# A helical minibinder against a bacterial PD(D/E)XK endonuclease domain

The target was a bacterial PD(D/E)XK endonuclease domain-containing protein, possibly just one domain of it: MHIKTKGYIAEMYVAARLIEDGWRVLNPIGENNRYDLVAEKDGKFVRIQVKYVTPKNGAMDVNCRSSNNWSVLSYSAKEIDVIAAFNPEDKLIYYIPVSEINKCTFKLRIKPTKNRQKLKVHLTDDFVKLKF

The starting design was a 69-residue minibinder: MLPEVKSLAKRFKSRNKGGPDKHYYVFSNLRSKFQKAIEEAEDDDDDKEEDVEAIAEAFAVLLERLLAQ

Predicted starting complex, target first:
Amino acid sequence: MHIKTKGYIAEMYVAARLIEDGWRVLNPIGENNRYDLVAEKDGKFVRIQVKYVTPKNGAMDVNCRSSNNWSVLSYSAKEIDVIAAFNPEDKLIYYIPVSEINKCTFKLRIKPTKNRQKLKVHLTDDFVKLKF
Amino acid sequence: MLPEVKSLAKRFKSRNKGGPDKHYYVFSNLRSKFQKAIEEAEDDDDDKEEDVEAIAEAFAVLLERLLAQ
Repeated sequence: MHIKTKGYIAEMYVAARLIEDGWRVLNPIGENNRYDLVAEKDGKFVRIQVKYVTPKNGAMDVNCRSSNNWSVLSYSAKEIDVIAAFNPEDKLIYYIPVSEINKCTFKLRIKPTKNRQKLKVHLTDDFVKLKF
Repeated sequence: MLPEVKSLAKRFKSRNKGGPDKHYYVFSNLRSKFQKAIEEAEDDDDDKEEDVEAIAEAFAVLLERLLAQ
């Protein structure tokens, strides 16, 4: 599947889920936007970048680097509020606030690891709701 | 697949015609994205039928959510 096709699919599924959850969805006009969607509820606006992330080895590795790669995540935080990670295998969506991102890759683990739960691990279950 | 999307779009337009509801304008913007996605998938030499079907399925899911409001 072509990478542009993955992007279109992910955007449509994320928009559908946001609408189901009671958000209004706005599309930016033009191609120079850093975010793909805006979700609105009760006058609050959330700038969302959408990612198509096929899981591997029990985890989704979400690429948080801008396509322009000007700087690490601090530049992206000025331009977006949330990354929505779409899993094409189950059609589920996870919302990562950019304030939680301190690396170029954010790993969402689908199942907890055995024997090593003392280290902080980001689980998919903790990112199911869009909170703003 | 395209005829079914057109049928859903017609139902959406009829439901929201003339009201203060802005759902029709949302659909018009998404229609442009859908058509662009289909055109780009059709320009691909490989997997174009699979890609077109996957895009149409995603768009149908979106239209059904809009109609359910």

The site was mainly a helical stretch near the target's N terminus. Target residues Y8, I9, M12, Y13, A15, A16 and I19 formed a largely nonpolar face, bordered by the charged E11 and E20. The binder covered it with helices 2 and 3. All structures and binding effects here, however plausible, were computed and not measured.

Every mutation was in the binder, and each variant was compared with the working design, the best one up to that point.

## Helices 2 and 3 along the target's helical face

D51→F replaced a helix 3 aspartate that lay against target M1 and T5. The variant was predicted to bind more weakly. It could not be placed reliably on the target, perhaps because a rigid aromatic ring was too bulky for this edge of the site.

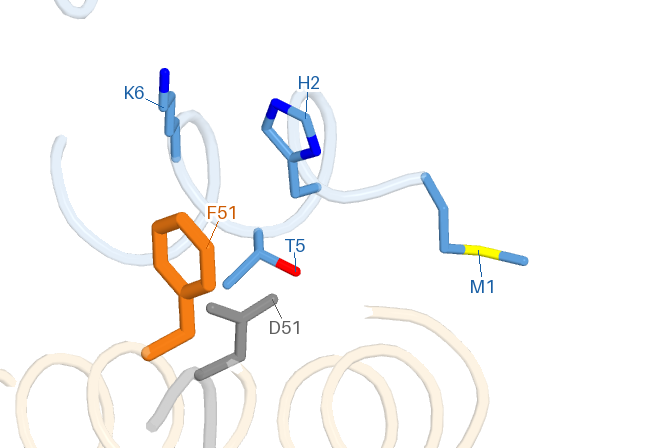
D51→F near target M1, H2, T5 and K6, with the old side chain gray, the new one orange and target residues blue. Here and below, any dashes link polar atoms that lie close in one sampled model; the text follows the consensus of the predictions, so the two can differ.

K33→Q removed a helix 2 lysine that formed a salt bridge with target E11. Predicted binding was about the same. The glutamine hydrogen-bonded to target N27 and binder D44 met target H2, which may have offset the lost charge pair.

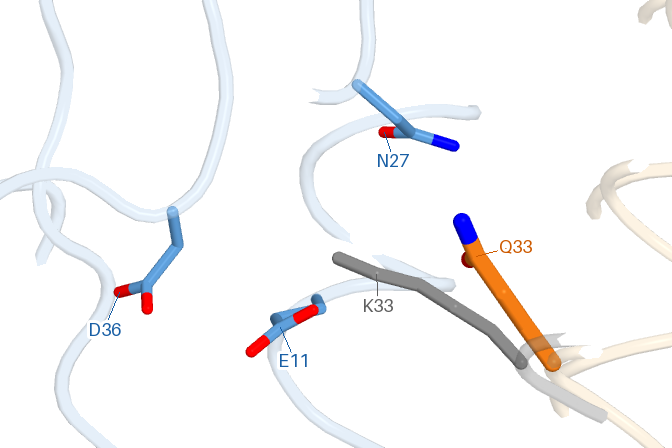
K33→Q with target E11, N27 and D36.

V61→A shortened a helix 3 residue resting on target Y13. The variant was expected to bind about as well. Alanine still reached Y13, so valine's extra methyl groups apparently added little.

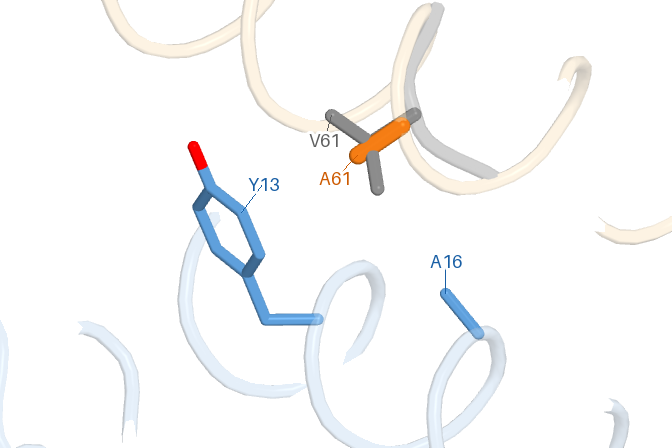
V61→A with target Y13 and A16.

L66→I altered the branching of a helix 3 side chain beside target I19. This made little difference to predicted binding. Isoleucine kept the contact, suggesting that either hydrophobic shape served.

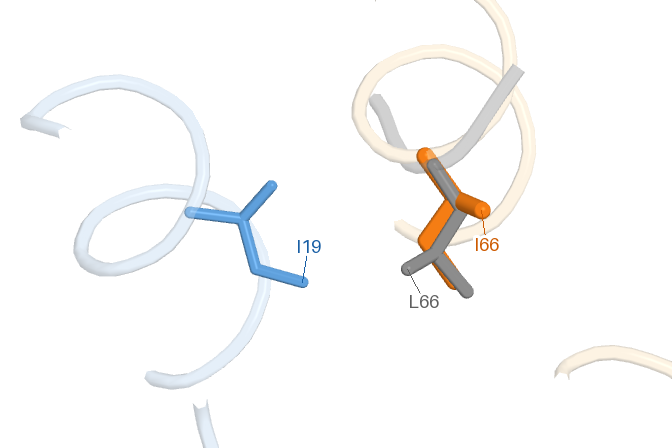
L66→I beside target I19.

A37→Y put a large ring on helix 2, where alanine had touched target Y8. The variant was expected to be neither stronger nor weaker. Tyrosine contacted target Y8 and M12 and hydrogen-bonded to E11, but binder I55 lost target I9, so gains and losses may have cancelled.

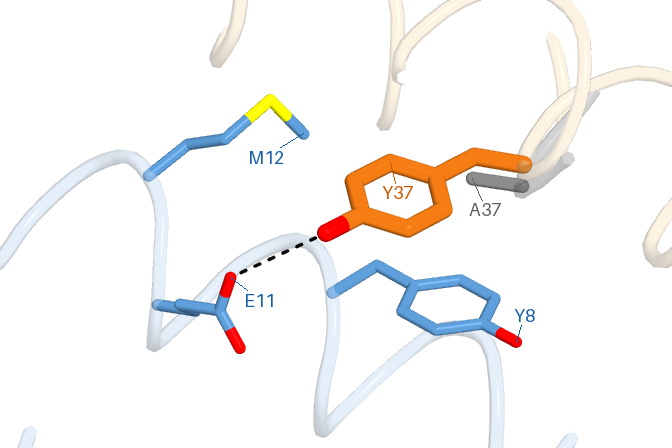
A37→Y among target Y8, E11 and M12.

L30→V trimmed a helix 2 leucine that only grazed target N27. Predicted binding held steady. Valine made no consistent contact, and there had probably been little to lose.

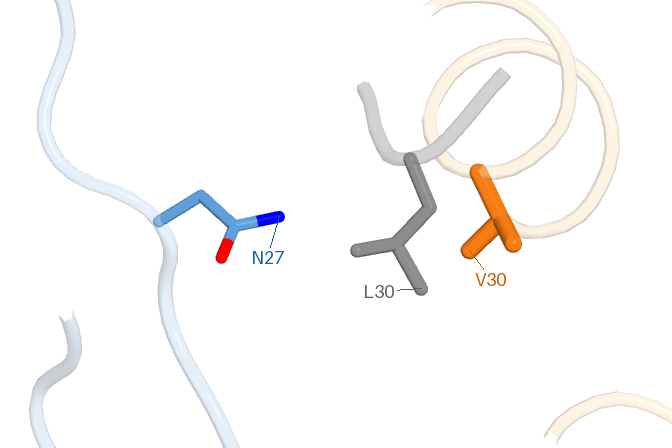
L30→V near target N27.

D51→L returned to the aspartate beside target M1 and T5. This variant was predicted to bind about as tightly as the working design. Leucine met target H2 instead. Binder H23, V26 and N29 gained contacts while binder E40 left target Y8, so the interface seemed to shift without net benefit. None of these mutations was kept.

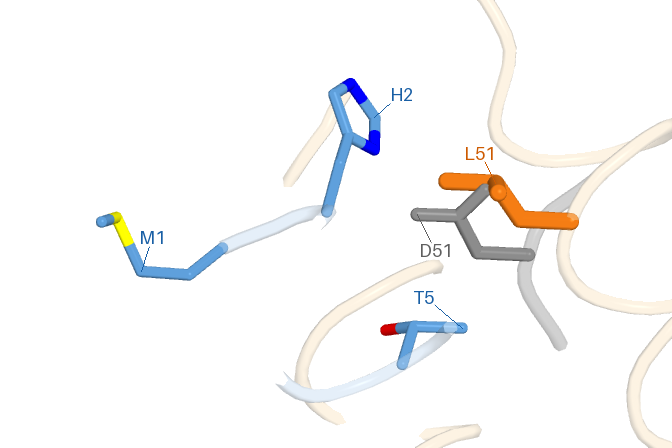
D51→L with target M1, H2 and T5.

## The patch around target M12 and Y13

D51→L/E57→A/L62→Q changed three helix 3 residues. D51 had touched target M1 and T5, E57 had brushed Y13, and L62 had covered M12, A15 and A16. The combination was expected to be a weaker binder, and it had no dependable bound structure. Since D51→L alone had been neutral and E57 was peripheral, a polar glutamine on the nonpolar face was the likeliest cause, though it was not tested alone.

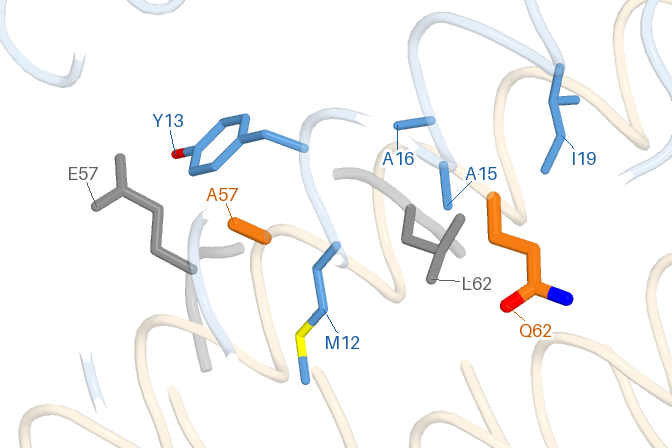
L62→Q and E57→A laid onto the earlier design's pose, with target M12, Y13, A15, A16 and I19.

E57→M swapped the glutamate at the fringe of target Y13 for a flexible nonpolar residue. No real change in binding was predicted. Methionine also only skimmed Y13, apparently too far out to bury much surface.

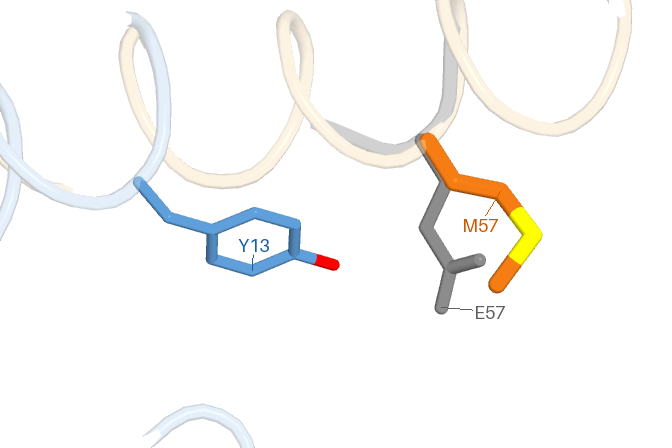
E57→M near target Y13.

F34→P replaced a helix 2 phenylalanine lying on target M12. The model predicted weaker binding and gave no reliable placement. Proline lacks the backbone NH that a helix uses for hydrogen bonding, so it may have distorted helix 2 as well as removing the ring's contact.

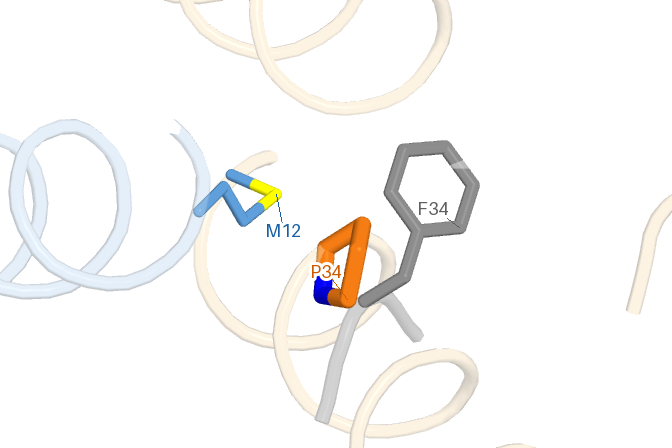
F34→P beside target M12.

A58→L enlarged a helix 3 alanine nestled among target I9, M12 and Y13. The variant was predicted to bind more weakly. Its position on the target was uncertain. Leucine suited the nonpolar chemistry, so lack of room was the probable trouble.

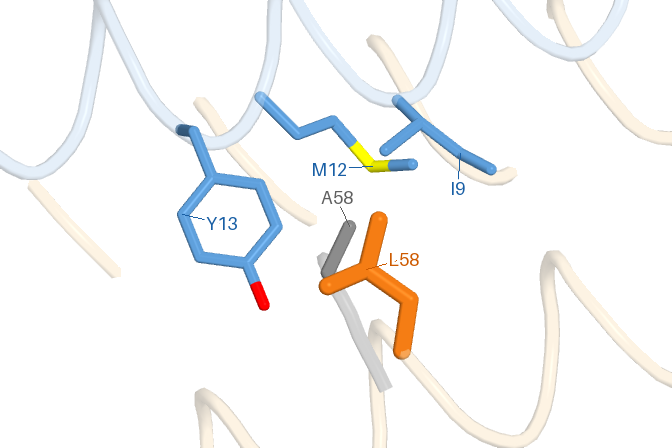
A58→L among target I9, M12 and Y13.

K36→Q/A37→T/A58→L combined that mutation with two in helix 2, where K36 had paired with target E31 and A37 had touched target Y8. A weaker binder was expected here too, with no trustworthy complex. A58→L alone could account for this, leaving the other mutations' effects unknown. The starting design remained the working design.

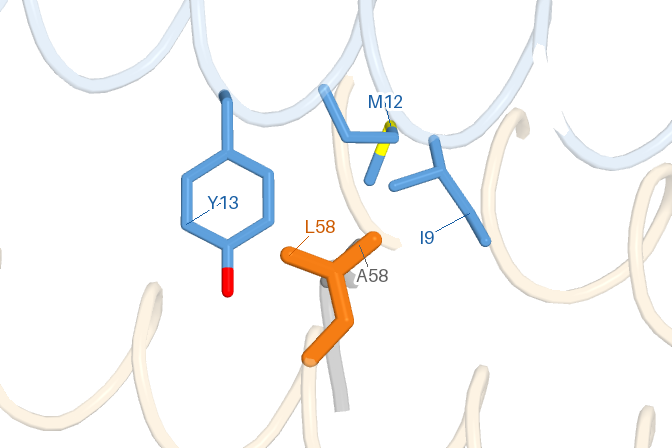
A58→L, from the combined variant, with target I9, M12 and Y13.

## Helix 3 from target I9 to E20

R65→A removed an arginine that lay across target A16 and E20 and formed a salt bridge with E20. The variant was predicted to bind far more tightly and became the working design. Alanine still touched both residues, without the salt bridge. A short, helix-favoring side chain may have let helix 3 settle closer, and an exposed charge pair often repays little of the cost of immobilizing arginine.

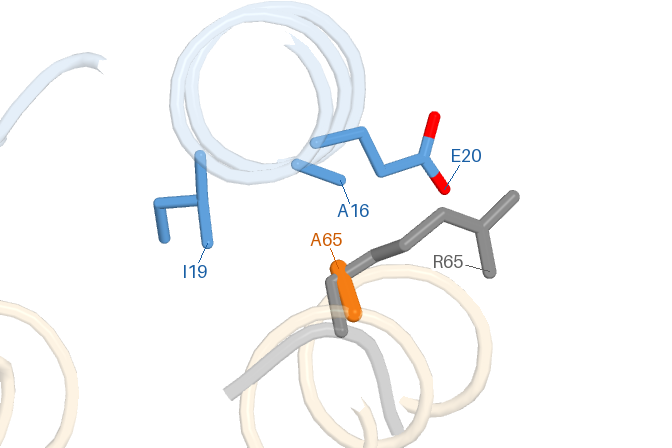
R65→A with target A16, I19 and E20.

A54→V/A58→K/L62→V came next. In the new working design, A54 lightly touched target M1 and I9, A58 sat among I9, M12 and Y13, and L62 contacted A15 and A16. This variant was expected to be a much weaker binder, and no convincing complex emerged. Lysine at the confined position 58 was a plausible cause, but the valines, which favor helices less than the residues they replaced, could have contributed.

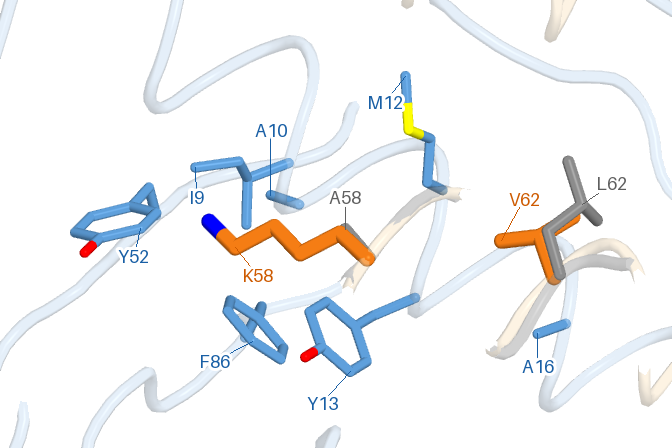
L62→V and A58→K laid onto the earlier design's pose, near target I9, M12, Y13 and A16.

## Helix 1, the loops and the adjoining interface

K13→E reversed a charge in helix 1, at a residue with no consistent target contact. The variant was predicted to bind much more tightly, and the mutation joined R65→A in the working design. Glutamate made no regular contact either, but binder loop residue H23 gained contacts with target R24 and V25, including a hydrogen bond to the V25 backbone. The effect was presumably indirect, through overall charge or loop positioning, and the contacts did not establish how.

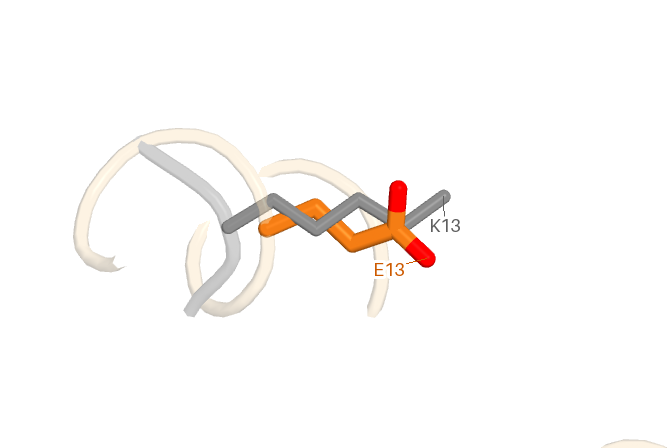
K13→E, with no target residue close enough to be drawn.

Q69→M changed the binder's C-terminal residue, which rested against target I19. Much weaker binding was predicted. Methionine kept that contact, and binder A37 and E40 engaged target Y8, but binder H23 lost target I19, R24 and its hydrogen bond to V25. The binder may have shifted away from the target's strand, although the local contact did not explain why.

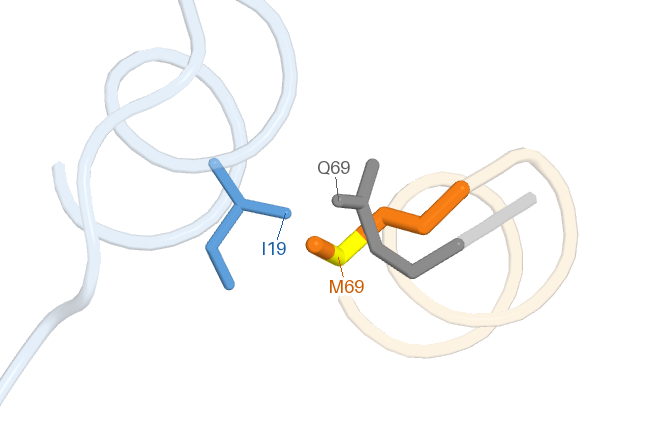
Q69→M beside target I19.

L30→F enlarged the helix 2 leucine, which by now contacted target M12. The variant was expected to bind about equally well and was not kept. Phenylalanine reached target E11, M12, A15 and L37, while binder H23 lost the same contacts as in the previous variant. The ring's wider packing may have compensated for that loss.

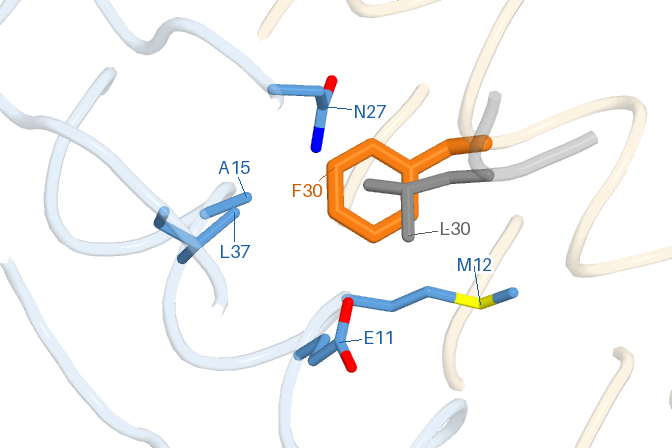
L30→F with target E11, M12, A15, N27 and L37.

K22→P/K36→E/D51→N changed three charged residues. Loop residue K22 had sat near the like-charged target R24, K36 now only brushed target Y8, and D51 touched target M1. The variant was expected to be a stronger binder, and all three mutations entered the working design. E36 formed a salt bridge with target K4 and both leaned on and hydrogen-bonded to Y8. P22 just reached target R24, N51 kept M1, and binder A37 lost target T5. The new charge pair and relief of repulsion could both have helped, but no mutation was isolated.

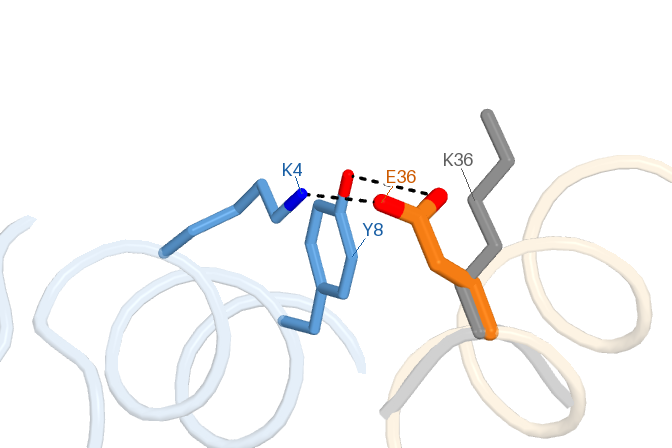
K36→E with target K4 and Y8.

A58→E placed an acid where alanine met target I9, M12 and Y13. The variant was predicted to bind far more weakly, with no reliable placement, and was dropped. As with leucine and lysine, the side chain was probably too large, and burying a charge would have added to the cost.

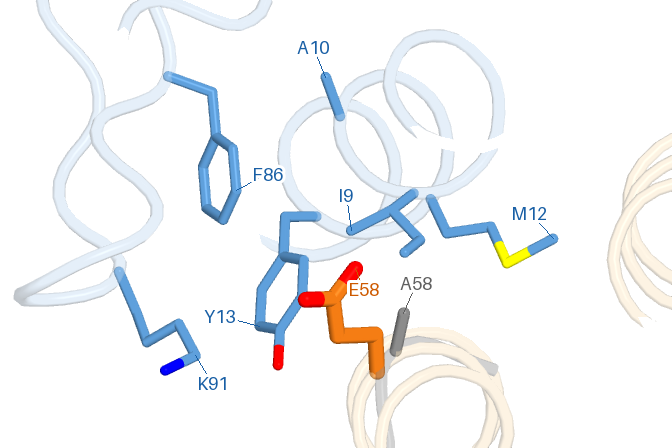
A58→E laid onto the earlier design's pose, near target I9, M12, Y13, F86 and K91.

## The complex and the site's preferences

The best design carried K13→E/K22→P/K36→E/D51→N/R65→A: MLPEVKSLAKRFESRNKGGPDPHYYVFSNLRSKFQEAIEEAEDDDDDKEENVEAIAEAFAVLLEALLAQ

It was predicted to bind far more tightly than the starting design, with a confidently modelled interface.

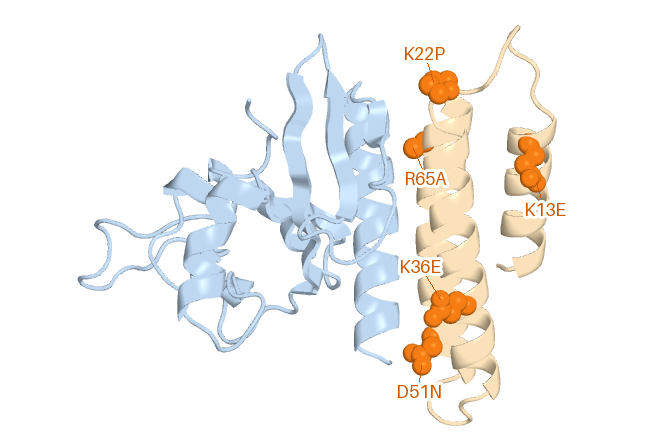
The whole final complex, with the target pale blue, the binder pale orange and side chains that differ from the start as orange spheres.

The predictions favored a close, nonpolar fit of helix 3 against the target's helical face. Small side chains suited binder position 58, among target I9, M12 and Y13, and position 65, against target A16, I19 and E20. Binder L30, I55, F59, L62 and L66 supplied the surrounding hydrophobic contacts. Positions 30, 37, 57, 61 and 66 tolerated the single substitutions tried, without predicted gain.

At the edges, the favored design used polar residues: binder E36 with target K4 and Y8, K33 with target E11, E40 with target H2, and H23 with the target V25 backbone. The predictions also preferred glutamate to lysine at binder position 13, away from the interface, and glutamine to methionine at 69.

They argued against larger or charged residues at binder position 58, arginine at 65, proline at 34, phenylalanine at 51 and, less certainly, a polar residue at 62. Added contacts or a salt bridge did not in themselves ensure tighter predicted binding.